# Designing a nanobody against a Halomonas head-tail joining protein

The target, a head-tail joining protein from Halomonas or possibly one domain of it: MSFSDLSDRLDEAVMEHLADTQSGTYTPATGDPVTLPVIVERDVERTVGGYQGTVVERRTELSVLLADLPDAKRGETITVGSDTWVLETPLANDGRWITWKVKPERP

The starting nanobody, the binder: EVQLVESGGGLVQAGGSLRLFCAASGFTISSYLTAWLRQAPGKRREWVALIRKNGSTKYADSVKDRFTISRDNAKNTVSLQMNSLKPEDTAIYFCARYSPGYGVLWGQGTQVTVSS

A model of the two together, with the target as the first chain:
Amino acid sequence: MSFSDLSDRLDEAVMEHLADTQSGTYTPATGDPVTLPVIVERDVERTVGGYQGTVVERRTELSVLLADLPDAKRGETITVGSDTWVLETPLANDGRWITWKVKPERP
Amino acid sequence: EVQLVESGGGLVQAGGSLRLFCAASGFTISSYLTAWLRQAPGKRREWVALIRKNGSTKYADSVKDRFTISRDNAKNTVSLQMNSLKPEDTAIYFCARYSPGYGVLWGQGTQVTVSS
């Protein structure tokens, strides 16, 4: 095992522990609800878009551990406190966390 | 092109000060947690200071009260003011950004050498 491999994994773990999480409840289409750690970030500004240009989008993002929720689907919901979020589009996956674009269940 | 570029490193006498800068391109730096880490020869990389999206900060014990991390959203930069430098602060200093799902983006590093 190389020194670089150990260092990179440790640095990622430290960074991950510094992220804020809340308890959320995922409600699948079938089966029992699942309680899991969730990070919700409102009004996130992200640089998105294609090869030729930079587009800035402001959105609400919701992140969960991939190990907790490997099979979540568009349209399913996660409740965090009094807010219920509808999963819209998977945005990013770093092998540990998956981050979704979400919208509130009711306007 | 999404990148972080560190600058401000150099040779400084013990007891002196340096200010490092981390410039973000292709993304808004305040949308991520930003951290400074360092790697001395023969040692593993260690975190030094961080600033969260909301502006709160945290420091490693070894640099507390000597180093200050700050962010300038207008310039899209994070900086590290290093005071009362010691030879043991000699290292390559890296900035990194983090957000869940988006992984970690590292800069290439800037050398800081503190002579006795």
């Amino acid at each position: 095992m190389s020194f670089s491999d150990l260092s990179d994994r440790l640095d990622e773990a430290v960074m991950e522990h510094l992220a804020d999480t809340q308890s959320g409840t995922y409600t699948p289409a079938t089966g029992d609800p699942v309680t899991l750690p969730v990070i919700v970030e409102r009004d996130v500004e992200r640089t998105v878009g294609g090869y030729q240009g930079t587009v800035v989008e402001r959105r609400t993002e919701l992140s969960v551990l991939l190990a907790d929720l490997p099979d979540a689907k568009r349209g399913e919901t996660i409740t965090v406190g009094s807010d219920t979020w509808v999963l819209e589009t998977p945005l990013a996956n770093d092998g540990r966390w998956i981050t979704w674009k979400v919208k509130p269940e009711r306007p | 092109e999404v990148q972080l570029v560190e600058s401000g490193g150099g040779l400084v006498q013990a007891g002196g000060s340096l200010r490092l800068f981390c410039a973000a391109s292709g993304f808004t730096i305040s949308s991520y947690l930003t951290a400074w880490l360092r790697q001395a020869p023969g040692k593993r990389r260690e975190w030094v200071a961080l600033i969260r999206k909301n502006g709160s900060t945290k420091y490693a014990d070894s640099v507390k009260d000597r180093f200050t991390i700050s962010r300038d959203n207008a310039k899209n930069t994070v900086s590290l003011q290093m005071n009362s430098l010691k030879p043991e602060d000699t290292a390559i200093y890296f900035c990194a950004r983090y957000s869940p799902g988006y992984g970690v983006l590292w800069g290439q590093g800037t050398q800081v050498t503190v002579s006795s």

The site combines a target helix bearing D11, E12, V14, M15, E16 and L18 with strands bearing I39, E41, R46, E61 and W97. Numbering runs sequentially along each chain, without an antibody scheme. All mutations are in the binder, whose binding loops are CDR1, CDR2 and CDR3.

Every structure and change in binding here is a computer prediction, with no laboratory measurement behind it.

## Y102H/G103N

What does Y102H/G103N do in CDR3? Predicted binding is reduced. Binder Y102 packs against target R46, E61, A92 and T99 and hydrogen-bonds to R59 and E61. The shorter histidine bonds to R46 and E61 but loses R59 and T99, perhaps for lack of reach. Binder N103 finds no steady partner, and the pose shifts.

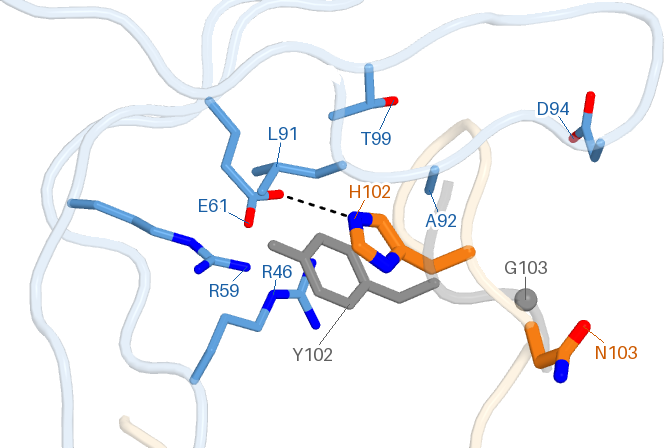
Y102H/G103N near target R46, R59 and E61, with old side chains gray, new ones orange and target residues blue. Dashes in these pictures mark polar contacts in a single prediction; the discussion ignores those that don't recur across predictions.

## F27L/P100F

How does F27L/P100F, in CDR1 and CDR3, fare? It is expected to hurt. Binder F100 keeps proline's contacts with target I39, S63 and W97 and adds M15 and L18, while L27 loses a glancing contact. However, the binder moves, breaking its R45 salt bridge to target D11. The larger ring may fit only at that cost.

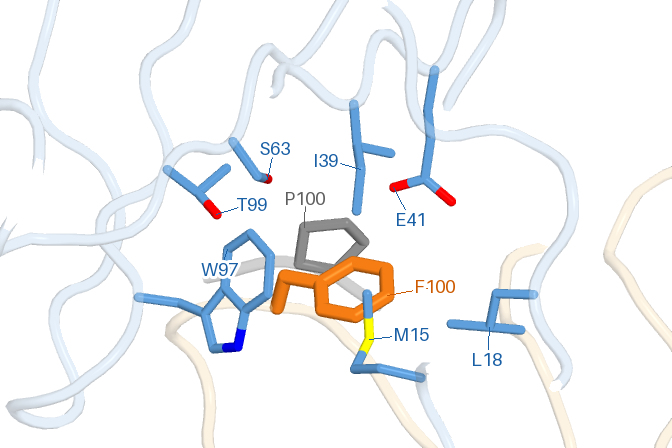
P100F with target M15, L18, I39 and W97.

## S99Y/G103Y

What follows from S99Y/G103Y in CDR3? The pair is predicted to diminish binding. Binder S99 hydrogen-bonds to target R46, whereas the bulkier tyrosine engages E61, and Y103 has no lasting contact. The pose shifts, sacrificing the salt bridge to target D11 and bringing binder R44 near the like-charged target R9.

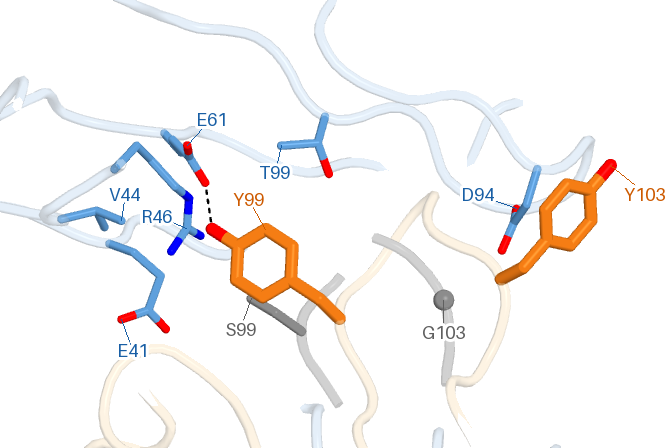
S99Y/G103Y with target E41, R46 and E61.

## L33I/A35G

What is the effect of L33I/A35G in CDR1? Predicted binding is essentially unchanged. Binder I33 gains packing against target A19, while G35, lacking alanine's methyl group, loses M15. The two effects may cancel. The starting nanobody remains the best design so far.

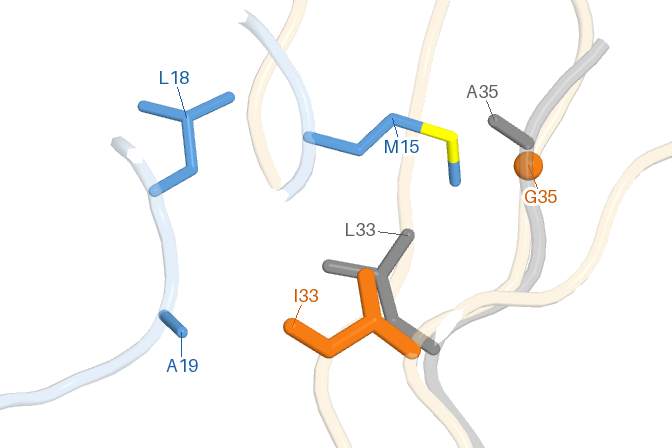
L33I/A35G with target M15, L18 and A19.

## A96F/Y102Q

How does CDR3 respond to A96F/Y102Q? Predicted binding is sharply reduced, and no reliable pose emerges. Binder A96 only grazes target M15, yet there may be no room for a ring. Glutamine at 102 also removes the aromatic surface that lies against target R46. Either could be responsible.

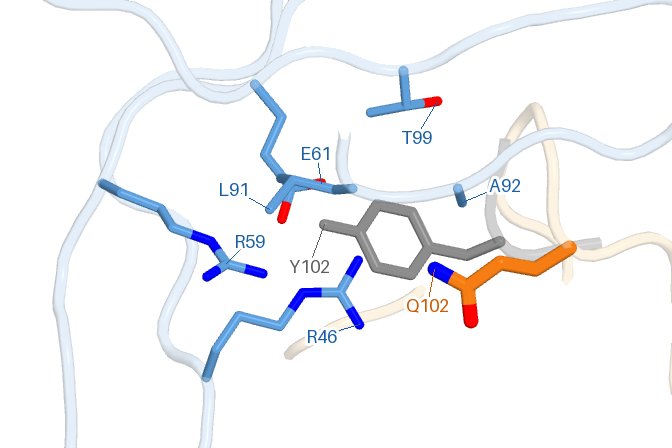
Y102Q with target R46, R59 and E61.

## Y98K/S99T

What about Y98K/S99T, also in CDR3? It is expected to hurt badly, and the binder cannot be placed with confidence. Lysine might seem suited to the acidic helix, but it replaces a ring that packs against target M15 and E16. Threonine adds a branch where serine bonds to target R46.

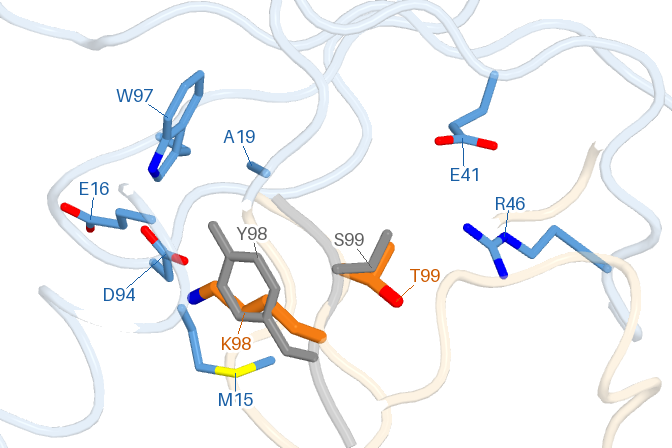
Y98K/S99T with target M15, E16 and R46.

## Y98V/V104I

Where does Y98V/V104I in CDR3 lead? Predicted binding is reduced. The small binder V98 meets target V14 instead of M15 and E16, and I104 trades packing on E12 for a brush with D11. The shifted binder also loses its R45 and W106 contacts with target D11, suggesting a poorer fit along the helix.

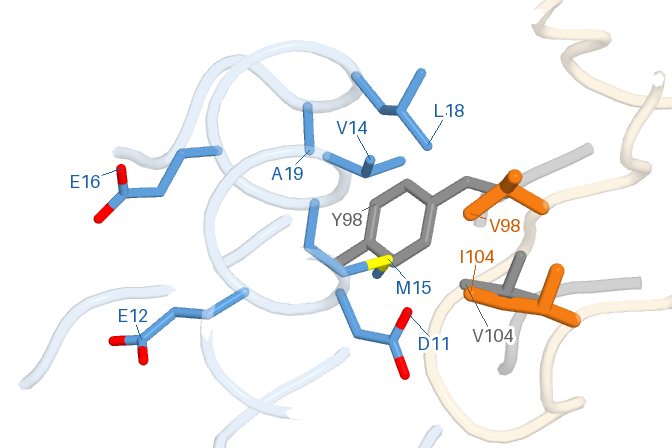
Y98V/V104I with target D11, E12, V14 and M15.

## S31D/S99L

What does S31D/S99L do across CDR1 and CDR3? It is predicted to diminish binding. Binder D31 only skims target R46, forming no salt bridge despite the opposite charge. Leucine at 99 has no hydroxyl to keep serine's hydrogen bond to that arginine. The binder shifts and loses its salt bridge to target D11.

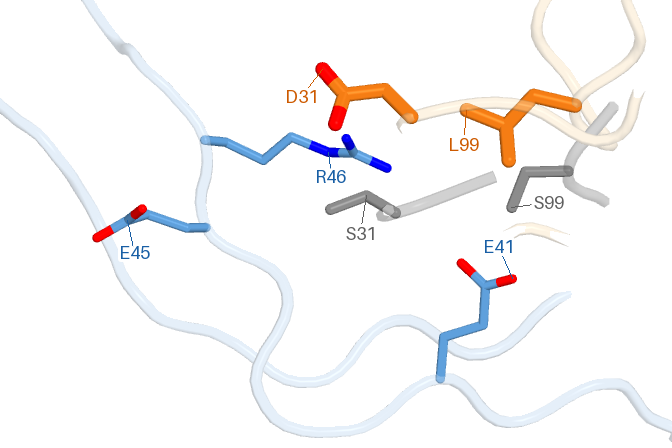
S31D/S99L with target E41, E45 and R46.

## P100A/V104Y

How does P100A/V104Y in CDR3 compare? It is expected to hurt. Binder A100 keeps target W97 and the backbone hydrogen bond to target T99, but loses I39 and S63, plausibly because it fills less space. Binder Y104 leaves target E12 for L10 and L18, and the altered pose gives up contacts with D11.

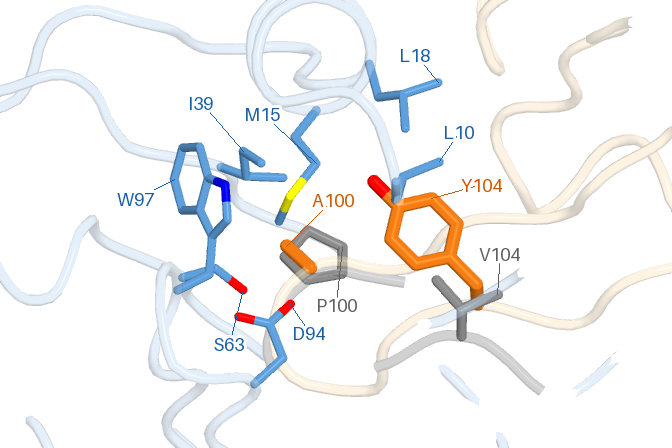
P100A/V104Y with target L10, L18, I39 and W97.

## Y98F/Y102D

What comes of Y98F/Y102D in CDR3? Predicted binding is reduced. Binder F98 holds target M15 but loses E16. Binder D102 gives up all of tyrosine's packing and hydrogen bonds, merely grazing target D94. Aspartate is probably too short here, and target E61 may repel it.

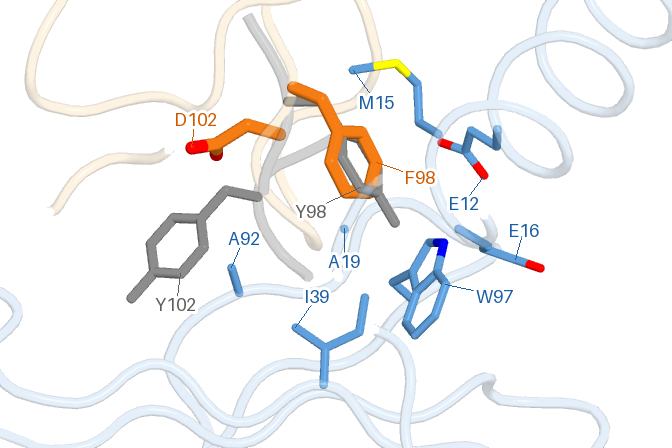
Y98F/Y102D with target M15, E16 and A92.

## A96I/G101H

What happens with A96I/G101H in CDR3? The pair is predicted to diminish binding severely, leaving no dependable pose. Binder G101 forms backbone hydrogen bonds with target N93 and D94, a close approach that a side chain could obstruct. Isoleucine at 96 might also crowd target M15.

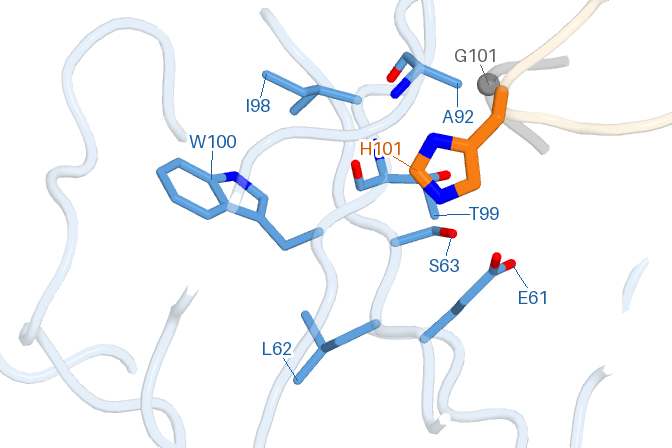
G101H, laid onto the earlier design's pose, with target E61, S63, A92 and T99.

## F27Y/P100I

How does F27Y/P100I, in CDR1 and CDR3, turn out? Predicted binding is greatly reduced, and the pose is uncertain. Binder F27 has only a faint contact with target T47. Isoleucine at 100 stays hydrophobic but lacks proline's backbone constraint, which may shape the loop against target I39 and W97.

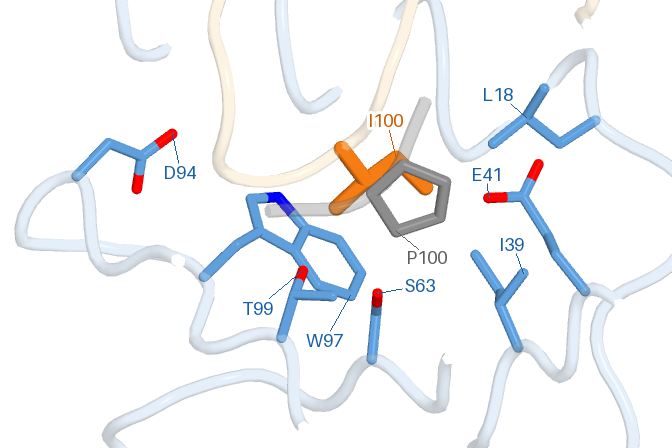
P100I with target I39, S63 and W97.

## S99D/Y102L

What does S99D/Y102L bring to CDR3? It is expected to hurt considerably, with no trustworthy placement of the binder. Aspartate at 99 could in principle pair with target R46, but acidic E41 and D94 are also close. Leucine at 102 cannot supply tyrosine's hydrogen bonds to target R59 and E61.

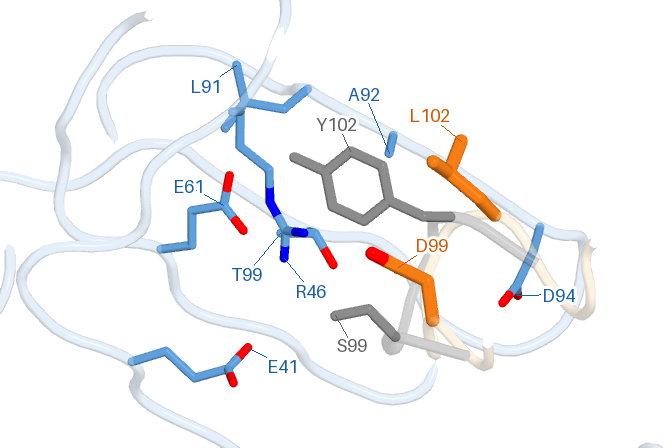
S99D/Y102L, laid onto the earlier design's pose, with target E41, R46, E61 and D94.

## P100V/G101Q

And P100V/G101Q, at adjacent CDR3 positions? Predicted binding is steeply reduced, and no convincing complex forms. Proline restricts the backbone, while glycine allows angles that other residues disfavor. Replacing both may undo the turn that sits between target W97 and D94.

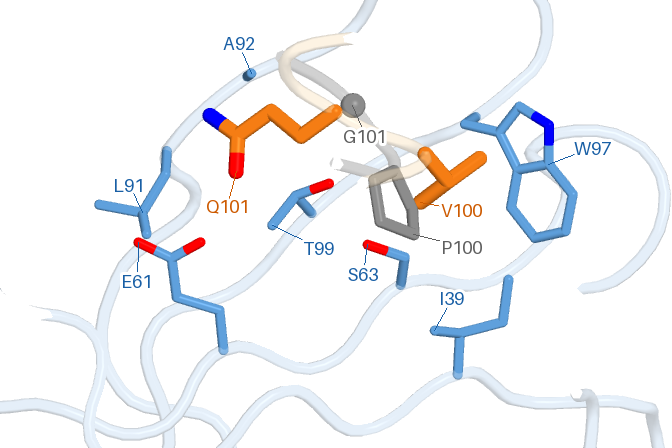
P100V/G101Q with target I39, A92 and W97.

## Y32W/Y98W

What does Y32W/Y98W do in CDR1 and CDR3? It is predicted to boost binding. Binder W98 keeps target M15 and E16, adds packing on E12 and A19, and hydrogen-bonds to E12. Binder W32 still lies against target R46, though without tyrosine's hydrogen bond, and nearby T28 and S31 gain packing on target E45.

Broader ring coverage of the helix is a plausible explanation, although neither mutation is tested alone. Both carry forward into the new best design so far.

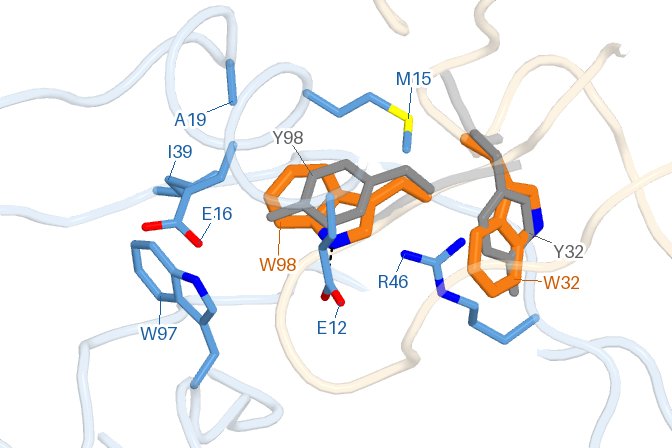
Y32W/Y98W with target E12, M15, E16, A19 and R46.

## F27M/K53V

What follows when F27M/K53V is added in CDR1 and CDR2? Predicted binding is greatly improved. Binder V53 keeps lysine's packing on target E41 but loses V44, and M27 makes no steady contact. Elsewhere, binder R45 gains packing on target D11 and A96 on M15, while G101 loses a backbone bond to D94.

The mutated residues' own contacts do not explain the gain, which may reflect better seating on the helix. Both mutations join the best design so far.

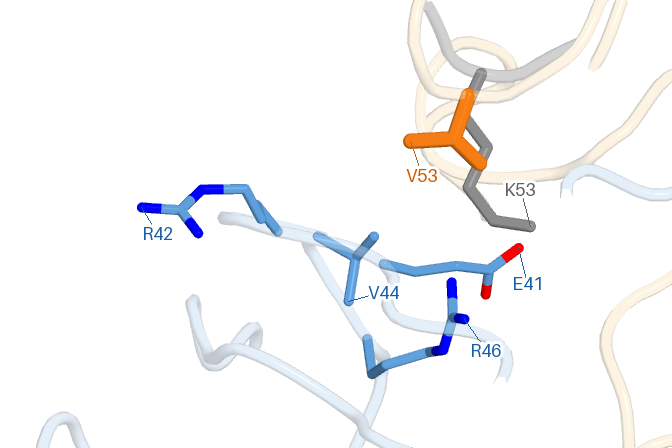
K53V with target E41 and V44.

## T28M/L33I

How does T28M/L33I in CDR1 affect this design? It is expected to hurt substantially. Binder M28 packs against target E45 but lacks threonine's hydrogen bond. Binder L33 now rests on target M15 and A19, and isoleucine loses both, while A35 also leaves M15. Since L33I belongs to a neutral pair earlier, its effect may depend on the surrounding mutations.

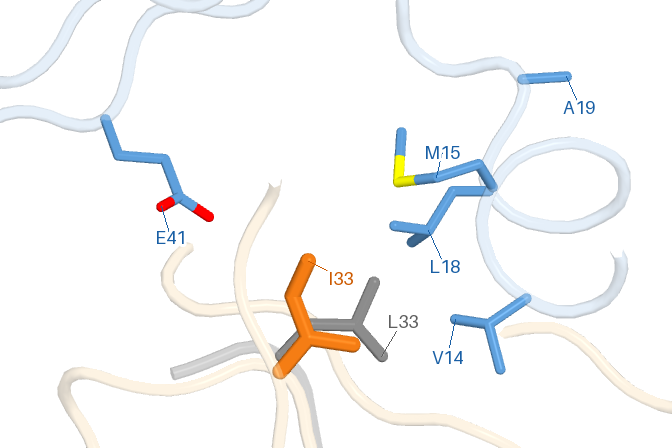
L33I with target M15, A19 and E41.

## The final design

The best design overall carries F27M/Y32W/K53V/Y98W, with a confidently modelled interface and predicted binding greatly improved over the start.

Its sequence: EVQLVESGGGLVQAGGSLRLFCAASGMTISSWLTAWLRQAPGKRREWVALIRVNGSTKYADSVKDRFTISRDNAKNTVSLQMNSLKPEDTAIYFCARWSPGYGVLWGQGTQVTVSS

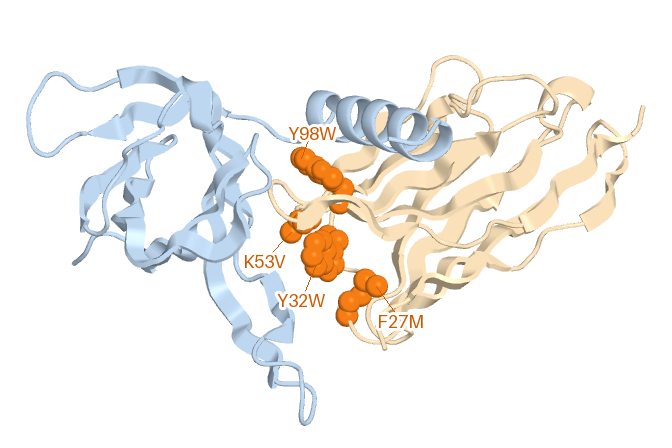
The whole final complex, target pale blue and binder pale orange, with side chains that differ from the start as orange spheres.

## What this target wants from a binder

Because all mutations come in pairs, preferences at single positions are inferences.

Along the target helix, the predictions favor a large aromatic at binder 98, ideally tryptophan, covering E12, M15, E16 and A19. Binder L33, A35, A96 and V104 surround target M15 with small or medium hydrophobic side chains. In the binder framework, R45 and W106 hold target D11, while W47 covers V14 and L18.

Against the strands, the predictions favor keeping binder S99, P100, G101 and Y102. They provide a small hydroxyl for target R46, a compact ring for I39 and W97, a close backbone approach to D94, and an aromatic hydroxyl for R59 and E61. Binder T28 hydrogen-bonds to target E45, and W32 packs against R46. Binder M27 and V53 are favored together, so target E41 does not appear to need a positive partner at 53.

The predictions argue against bulk at binder 96, replacing residues 99 to 102, removing the aromatic at 98, and gaining contacts at the price of a pose that abandons target D11.